The target is a MarR family transcriptional regulator from Comamonadaceae.

Target sequence: MLYVKTDAGRGEMQGRAHPLTPSQRQVLILCDGERHLEDLLDMMPVHSCKPALDHLIAAGLVVLRDAAEKVKPVEVELSESDRYRAVVELATSMAADLGFTARIKAQLQIEKAQSMQDLTDVVDLLCKHLKATPLMALRLNKLKQLVHA

Starting minibinder: SKKLLERLERLMDEALGDMLEKLREERGLEGGEDYYDDEEYRELRKEFKKLFFQIVKLIEEEEENGEEDEELEKKIEELEKKMFKLADEFIKRR

The predicted pose of the binder on its target:
Amino acid sequence: MLYVKTDAGRGEMQGRAHPLTPSQRQVLILCDGERHLEDLLDMMPVHSCKPALDHLIAAGLVVLRDAAEKVKPVEVELSESDRYRAVVELATSMAADLGFTARIKAQLQIEKAQSMQDLTDVVDLLCKHLKATPLMALRLNKLKQLVHA
Amino acid sequence: SKKLLERLERLMDEALGDMLEKLREERGLEGGEDYYDDEEYRELRKEFKKLFFQIVKLIEEEEENGEEDEELEKKIEELEKKMFKLADEFIKRR
Repeated sequence: MLYVKTDAGRGEMQGRAHPLTPSQRQVLILCDGERHLEDLLDMMPVHSCKPALDHLIAAGLVVLRDAAEKVKPVEVELSESDRYRAVVELATSMAADLGFTARIKAQLQIEKAQSMQDLTDVVDLLCKHLKATPLMALRLNKLKQLVHA
Repeated sequence: SKKLLERLERLMDEALGDMLEKLREERGLEGGEDYYDDEEYRELRKEFKKLFFQIVKLIEEEEENGEEDEELEKKIEELEKKMFKLADEFIKRR
């Protein structure tokens, strides 16, 4: 379980809308979505850390998240170059499921691509030849979202 | 260029490996990669590679035309069948 700032908590970093003690504010800073309670206690005394966390949660500035939810990086806005690399990586992995000739065509298109627009041909090829299993439909939708974002 | 050629040769080797594995599975042989007799496999790979790069050339010709070409697609399919037949005959001799 990871401690994550809510929208209100992120706003508090900018606007100081809530009367927080120094300890509470220090703990709020540390709730970056990458730290468990154990990690926070390594950085602060337990007698101040735990009450500060309880206060921040009660105030709606911090929530607990399952670590598995952290693997939703798709919801994070990517730079254009990161988006391009993500498309190439996903398309390459999906191309392994293509039939023989379609794999050759996809690999040639990916290698020759110089822009996101060039990669739309790869998306079209994948859509044409891959089976519409539930998993593949999710991957295709993800790919389309990345290309057209 | 040399980087594209290396990637295509890797793709060719992966395709040959996948065909051989599928054909072994079809005949109930154990999975896993054992290199076959070096000489017989080398001859298979040599012929497979020739056909593979003929397909690549036809695909590039089709891309230059900007449209799918029914005659080129038919030639590609015929080459693919020849490649599968080579792999199938190799496995049958085992």

All structures and effects described here come from computation, and none has been measured in an experiment.

The first candidate makes the binder replacements R7Y, M19Y and E80Q, and its predicted binding is about equal to that of the start. In helix 1, Y7 trades a salt bridge with target E111 for a hydrogen bond and packing with target Q107. Y19 leaves target F100, but binder F84 gains contact with that ring, and Q80 keeps the glutamate's contacts. Gains and losses seem to cancel, and the start remains the current lead.

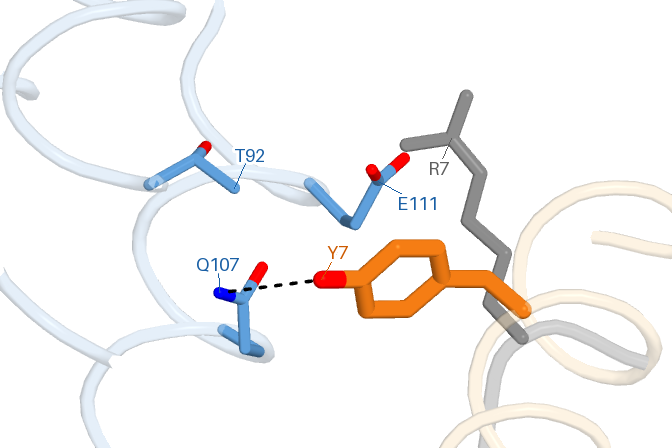
R7Y near target Q107 and E111, with the old side chain gray, the new one orange and target residues blue. The close-ups each come from a single predicted structure, whose polar contacts are dashed; the text goes by what most predictions agree on, which may be fewer bonds.

With K3N, L8Y and F52N, predicted engagement of the target falls sharply. No reliable complex emerges, so new contacts cannot be read. Previously L8 lay against target L108, and F52 against target F100 and I104. Enlarging one hydrophobic side chain while making another small and polar may spoil the fit, though the effects cannot be separated.

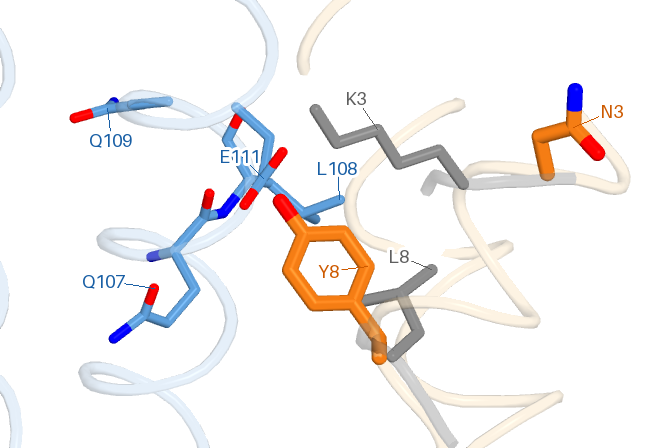
L8Y and K3N, with target Q107, L108, Q109 and E111.

The L4I, E73N and E80D candidate is predicted to perform worse than the current lead. I4 keeps target E111 but loses L108. In helix 3, N73 gives up the salt bridge to target K105, while D80, one carbon shorter than glutamate, loses the hydrogen bond to target T101 and only grazes F100. Even conservative replacements can cost contacts.

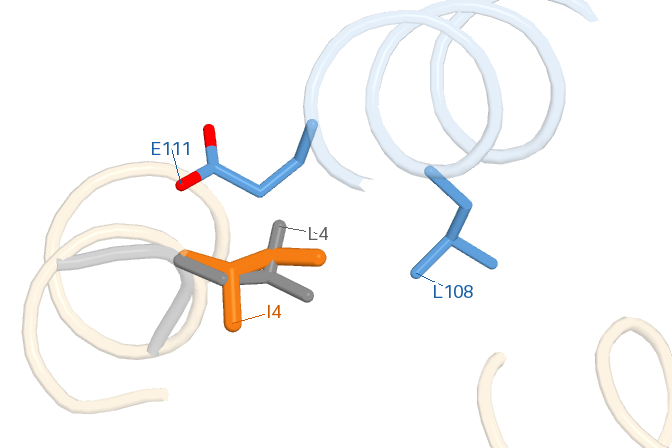
L4I beside target L108 and E111, with the old binder laid onto the new pose.

When L8M, E60Y and E68Q are modeled, the complex is destabilized. Residue 8 shifts from target L108 to Q107, Y60 exchanges a salt bridge with target K112 for glancing contacts, and loop residue 68 loses a faint touch on target K128. Binder D18 also loses its bridge to target R103. New packing of V56 against target I104 apparently cannot compensate.

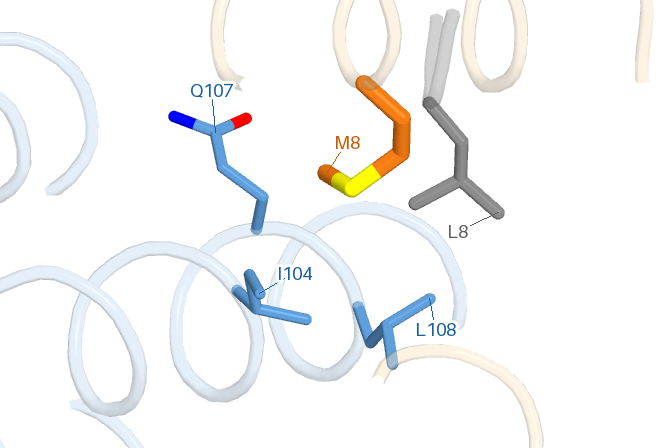
L8M with target I104, Q107 and L108.

L4R with F48Q is predicted to benefit binding, and this candidate becomes the current lead. Neither site explains why: R4 only brushes target L108 and E111, where leucine was packed, and residue 48 has no lasting target contact in either form. The gains lie further along helix 1, where E14 forms a salt bridge with target R103, A15 meets that same arginine and L16 reaches target F100. The helix may have settled differently.

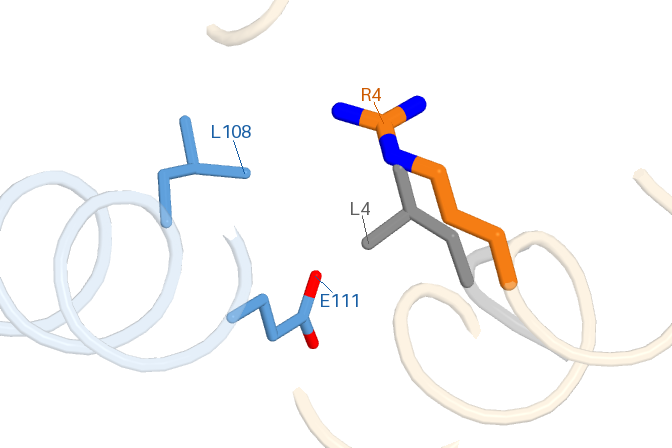
L4R beside target L108 and E111, with the old binder superimposed on the new pose.

Compared with the new lead, I59V, I76M and R93S come out about equal in predicted binding and are not kept. The smaller V59 in helix 2 holds target K105 and L108 but loses I104. Binder I55 now meets target F100 and I104, perhaps covering the gap. M76 rests on target T101 as isoleucine did, and residue 93 stays out of contact.

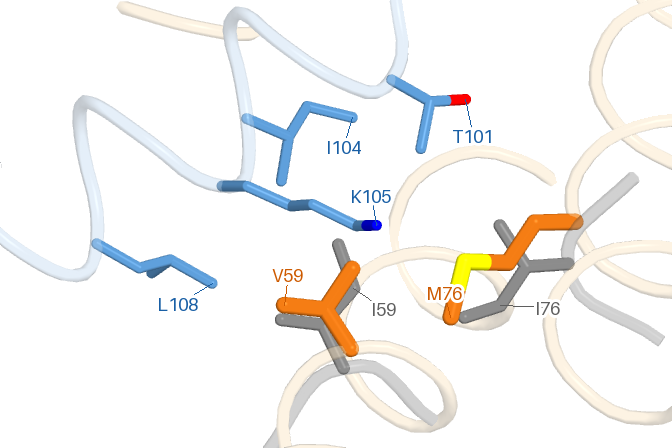
I59V and I76M with target T101, I104, K105 and L108.

Modeled engagement drops steeply with E62Y, E73D and E80I, and the binder cannot be placed with confidence. In the lead, E62 and E73 both pair with target K105, and E80 hydrogen-bonds to target T101. Disturbing all three polar contacts at once plausibly causes the loss.

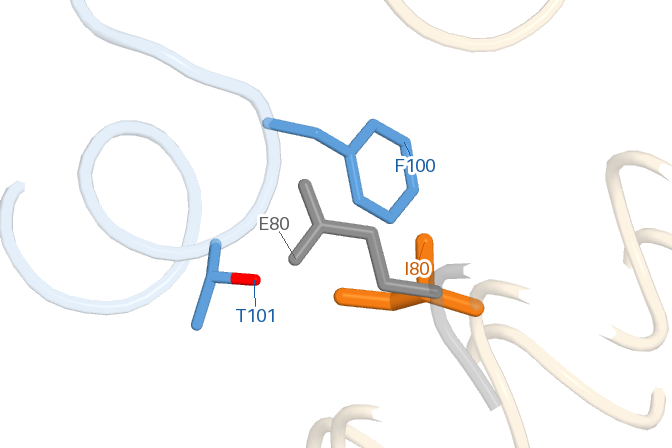
E80I with target F100 and T101.

The candidate carrying A15D and E80S is expected to bind less well than the current lead. D15 gains a salt bridge to target R103 and a hydrogen bond to Q107, but leaves F100, while the short S80 scarcely reaches target F100 or T101. Binder L11 and L16 lose hydrophobic contacts, and E14 loses its own bridge to target R103. The new polar bonds seem a poor exchange.

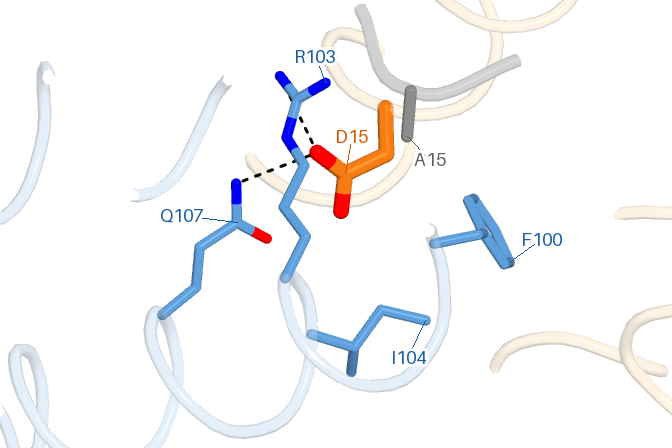
A15D among target F100, R103, I104 and Q107.

Modeling L16E, E33H and E73Q gives a less stable complex. E16 no longer contacts target F100, and neither does binder M19, which suggests that a carboxylate is unwelcome beside this aromatic ring. Q73 also drops the salt bridge to target K105, so the cause may be shared. Loop residue 33 stays off the interface.

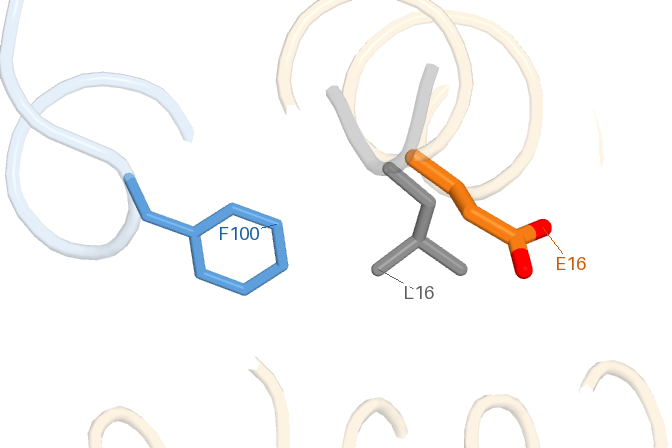
L16E and target F100.

L8Q, L11Y and I55F are together predicted to be neutral for binding, so the lead stands. Q8 loses a marginal contact with target L108. Y11 gives up target R103 and I104 but hydrogen-bonds to E111. The larger F55 spreads over target F100, T101 and I104, possibly repaying what helix 1 loses.

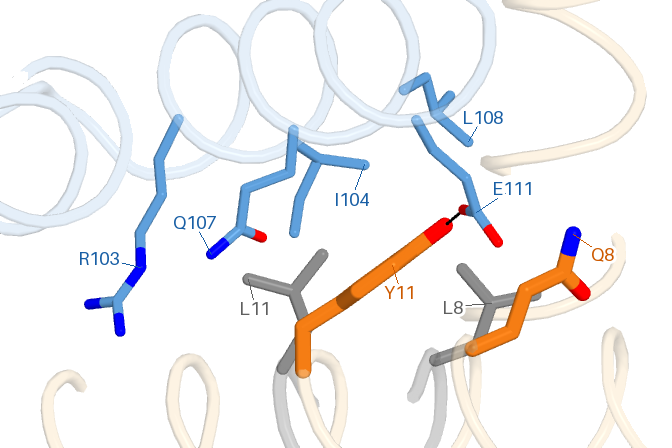
L11Y and L8Q with target R103, I104, Q107, L108 and E111.

For R4M, E73K and E80Y, computed binding is about equivalent to the current lead's, and the replacements are dropped. M4 lies against target E111, K73 loses the bridge to target K105, and Y80 keeps target F100 without bonding to T101. Binder E60 regains a bridge to target K112. The polar contacts of E73 and E80 thus appear dispensable when others compensate.

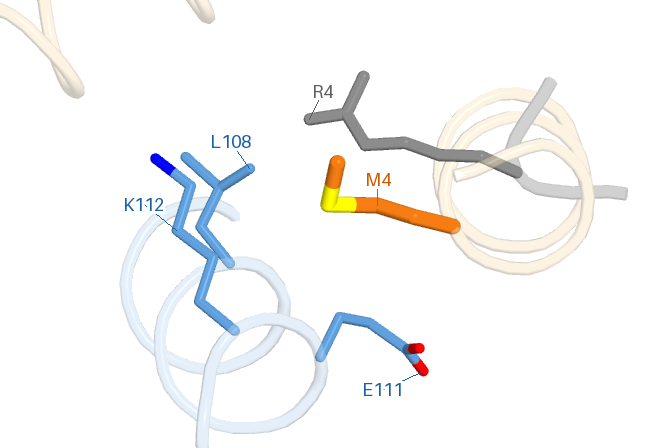
R4M with target L108, E111 and K112.

Predicted engagement strengthens with I55Q, E62D and E63I, and all three helix 2 replacements enter the current lead. Q55 turns a marginal position into a hydrogen bond with target T101, and D62 keeps the bridge to target K105, although E73 loses its own. I63 exchanges a bridge with target K112 for packing against K105, L108 and Q109. Lysine and glutamine have nonpolar stems, which may help isoleucine fit here, but no replacement can take sole credit.

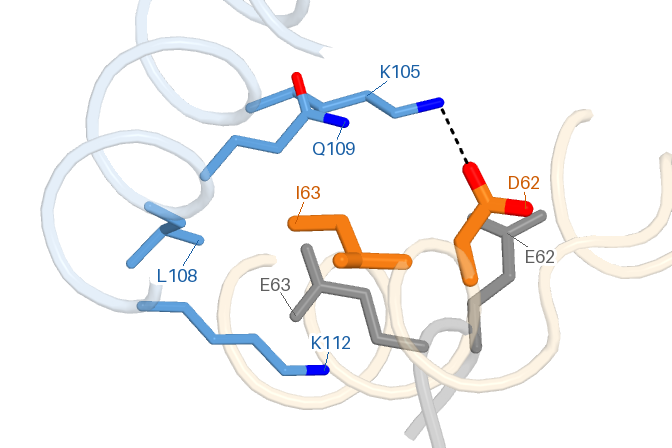
E63I and E62D with target K105, L108, Q109 and K112.

The M19F and I59V candidate performs far worse than this lead in the prediction. F19 loses methionine's contact with target F100, and binder D18 loses its bridge to target R103. Yet V59 retains target I104, K105 and L108, and binder L8 and F84 gain packing, so the contacts do not explain the size of the drop.

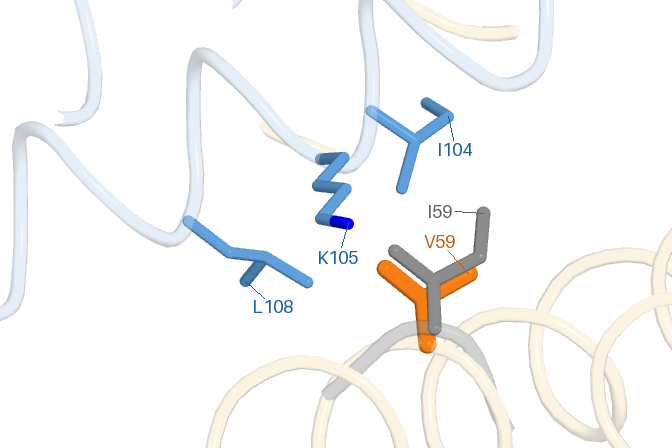
I59V with target I104, K105 and L108, the old binder overlaid on the new pose.

When M12A, A15L and M19F are modeled, the complex is about as stable as before, and the lead is unchanged. Residue 12 makes no lasting target contact, and F19 again misses target F100. Where alanine met only that ring, L15 also reaches target R103 and I104. A gain at position 15 may be offsetting a cost elsewhere.

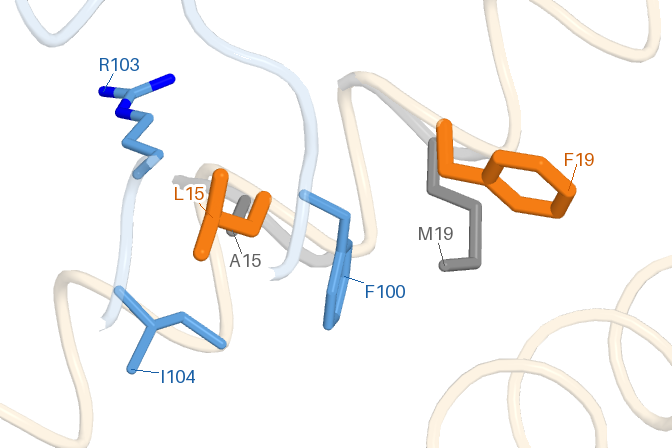
A15L and M19F with target F100, R103 and I104.

L8F, V56A and E64D are expected to be neutral for binding and are not carried forward. F8 gains packing against target L108 while A56 largely gives it up, which looks like an even trade. A new salt bridge from D64 to target K112 brings no evident net benefit.

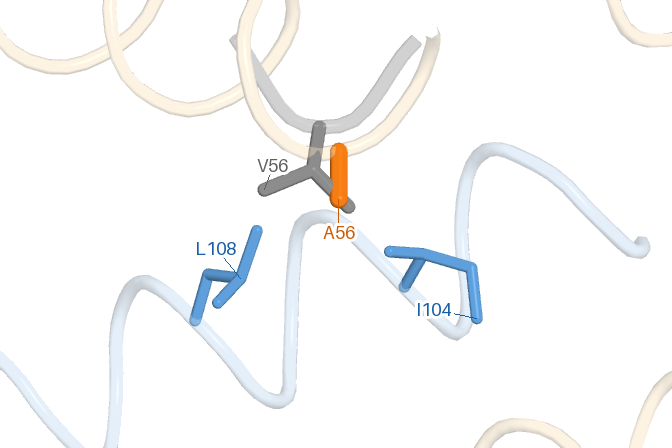
V56A with target I104 and L108.

Set against the current lead, A15L, G32E and R94Q improve predicted binding and are kept. Loop residues 32 and 94 have no lasting target contact, whereas L15 again spans target F100, R103 and I104, this time with M12 and M19 intact. Fuller hydrophobic packing by leucine is the likeliest explanation, though it is never tested alone.

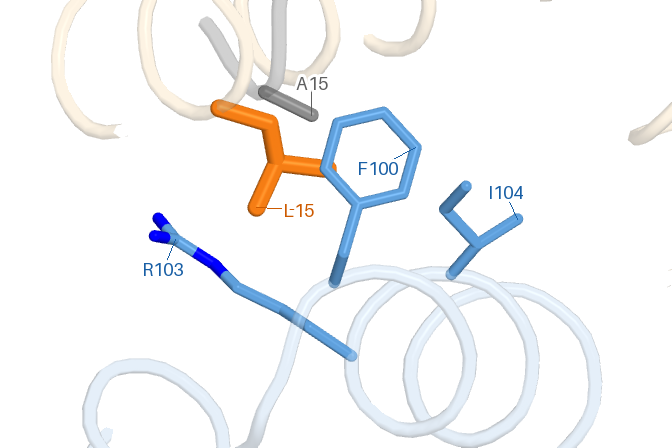
A15L with target F100, R103 and I104.

This candidate is the best overall. It carries L4R, A15L, G32E, F48Q, I55Q, E62D, E63I and R94Q, has a confidently modeled interface, and is predicted to bind far better than the start.

Final minibinder: SKKRLERLERLMDELLGDMLEKLREERGLEGEEDYYDDEEYRELRKEQKKLFFQQVKLIEEDIENGEEDEELEKKIEELEKKMFKLADEFIKRQ

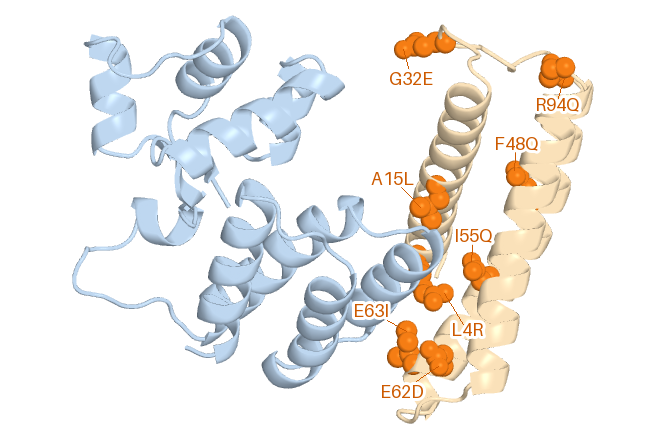
The final complex, with the target pale blue, the binder pale orange and side chains that differ from the start as orange spheres.

The predictions favor a binder that covers target F100, I104 and L108 with nonpolar side chains. Helix 1 supplies L11, L15, L16 and M19, helix 2 supplies F52, I59 and I63, and helix 3 adds M83. Around this patch, the favored design has complementary polar groups: R4 and R7 for target E111, E14 for target R103, D62 for target K105, and Q55 and E80 to hydrogen-bond with target T101.

What to avoid is less certain, because replacements always come in groups. The predictions lean against acidic residues at binder positions 15 and 16, and against aromatic rings at 19, which lose target F100 each time. Position 80 seems to need reach, since candidates with glutamine or tyrosine hold level while those with aspartate, serine or isoleucine fall behind. Overall, the models favor adding polar contacts only where the hydrophobic packing is preserved.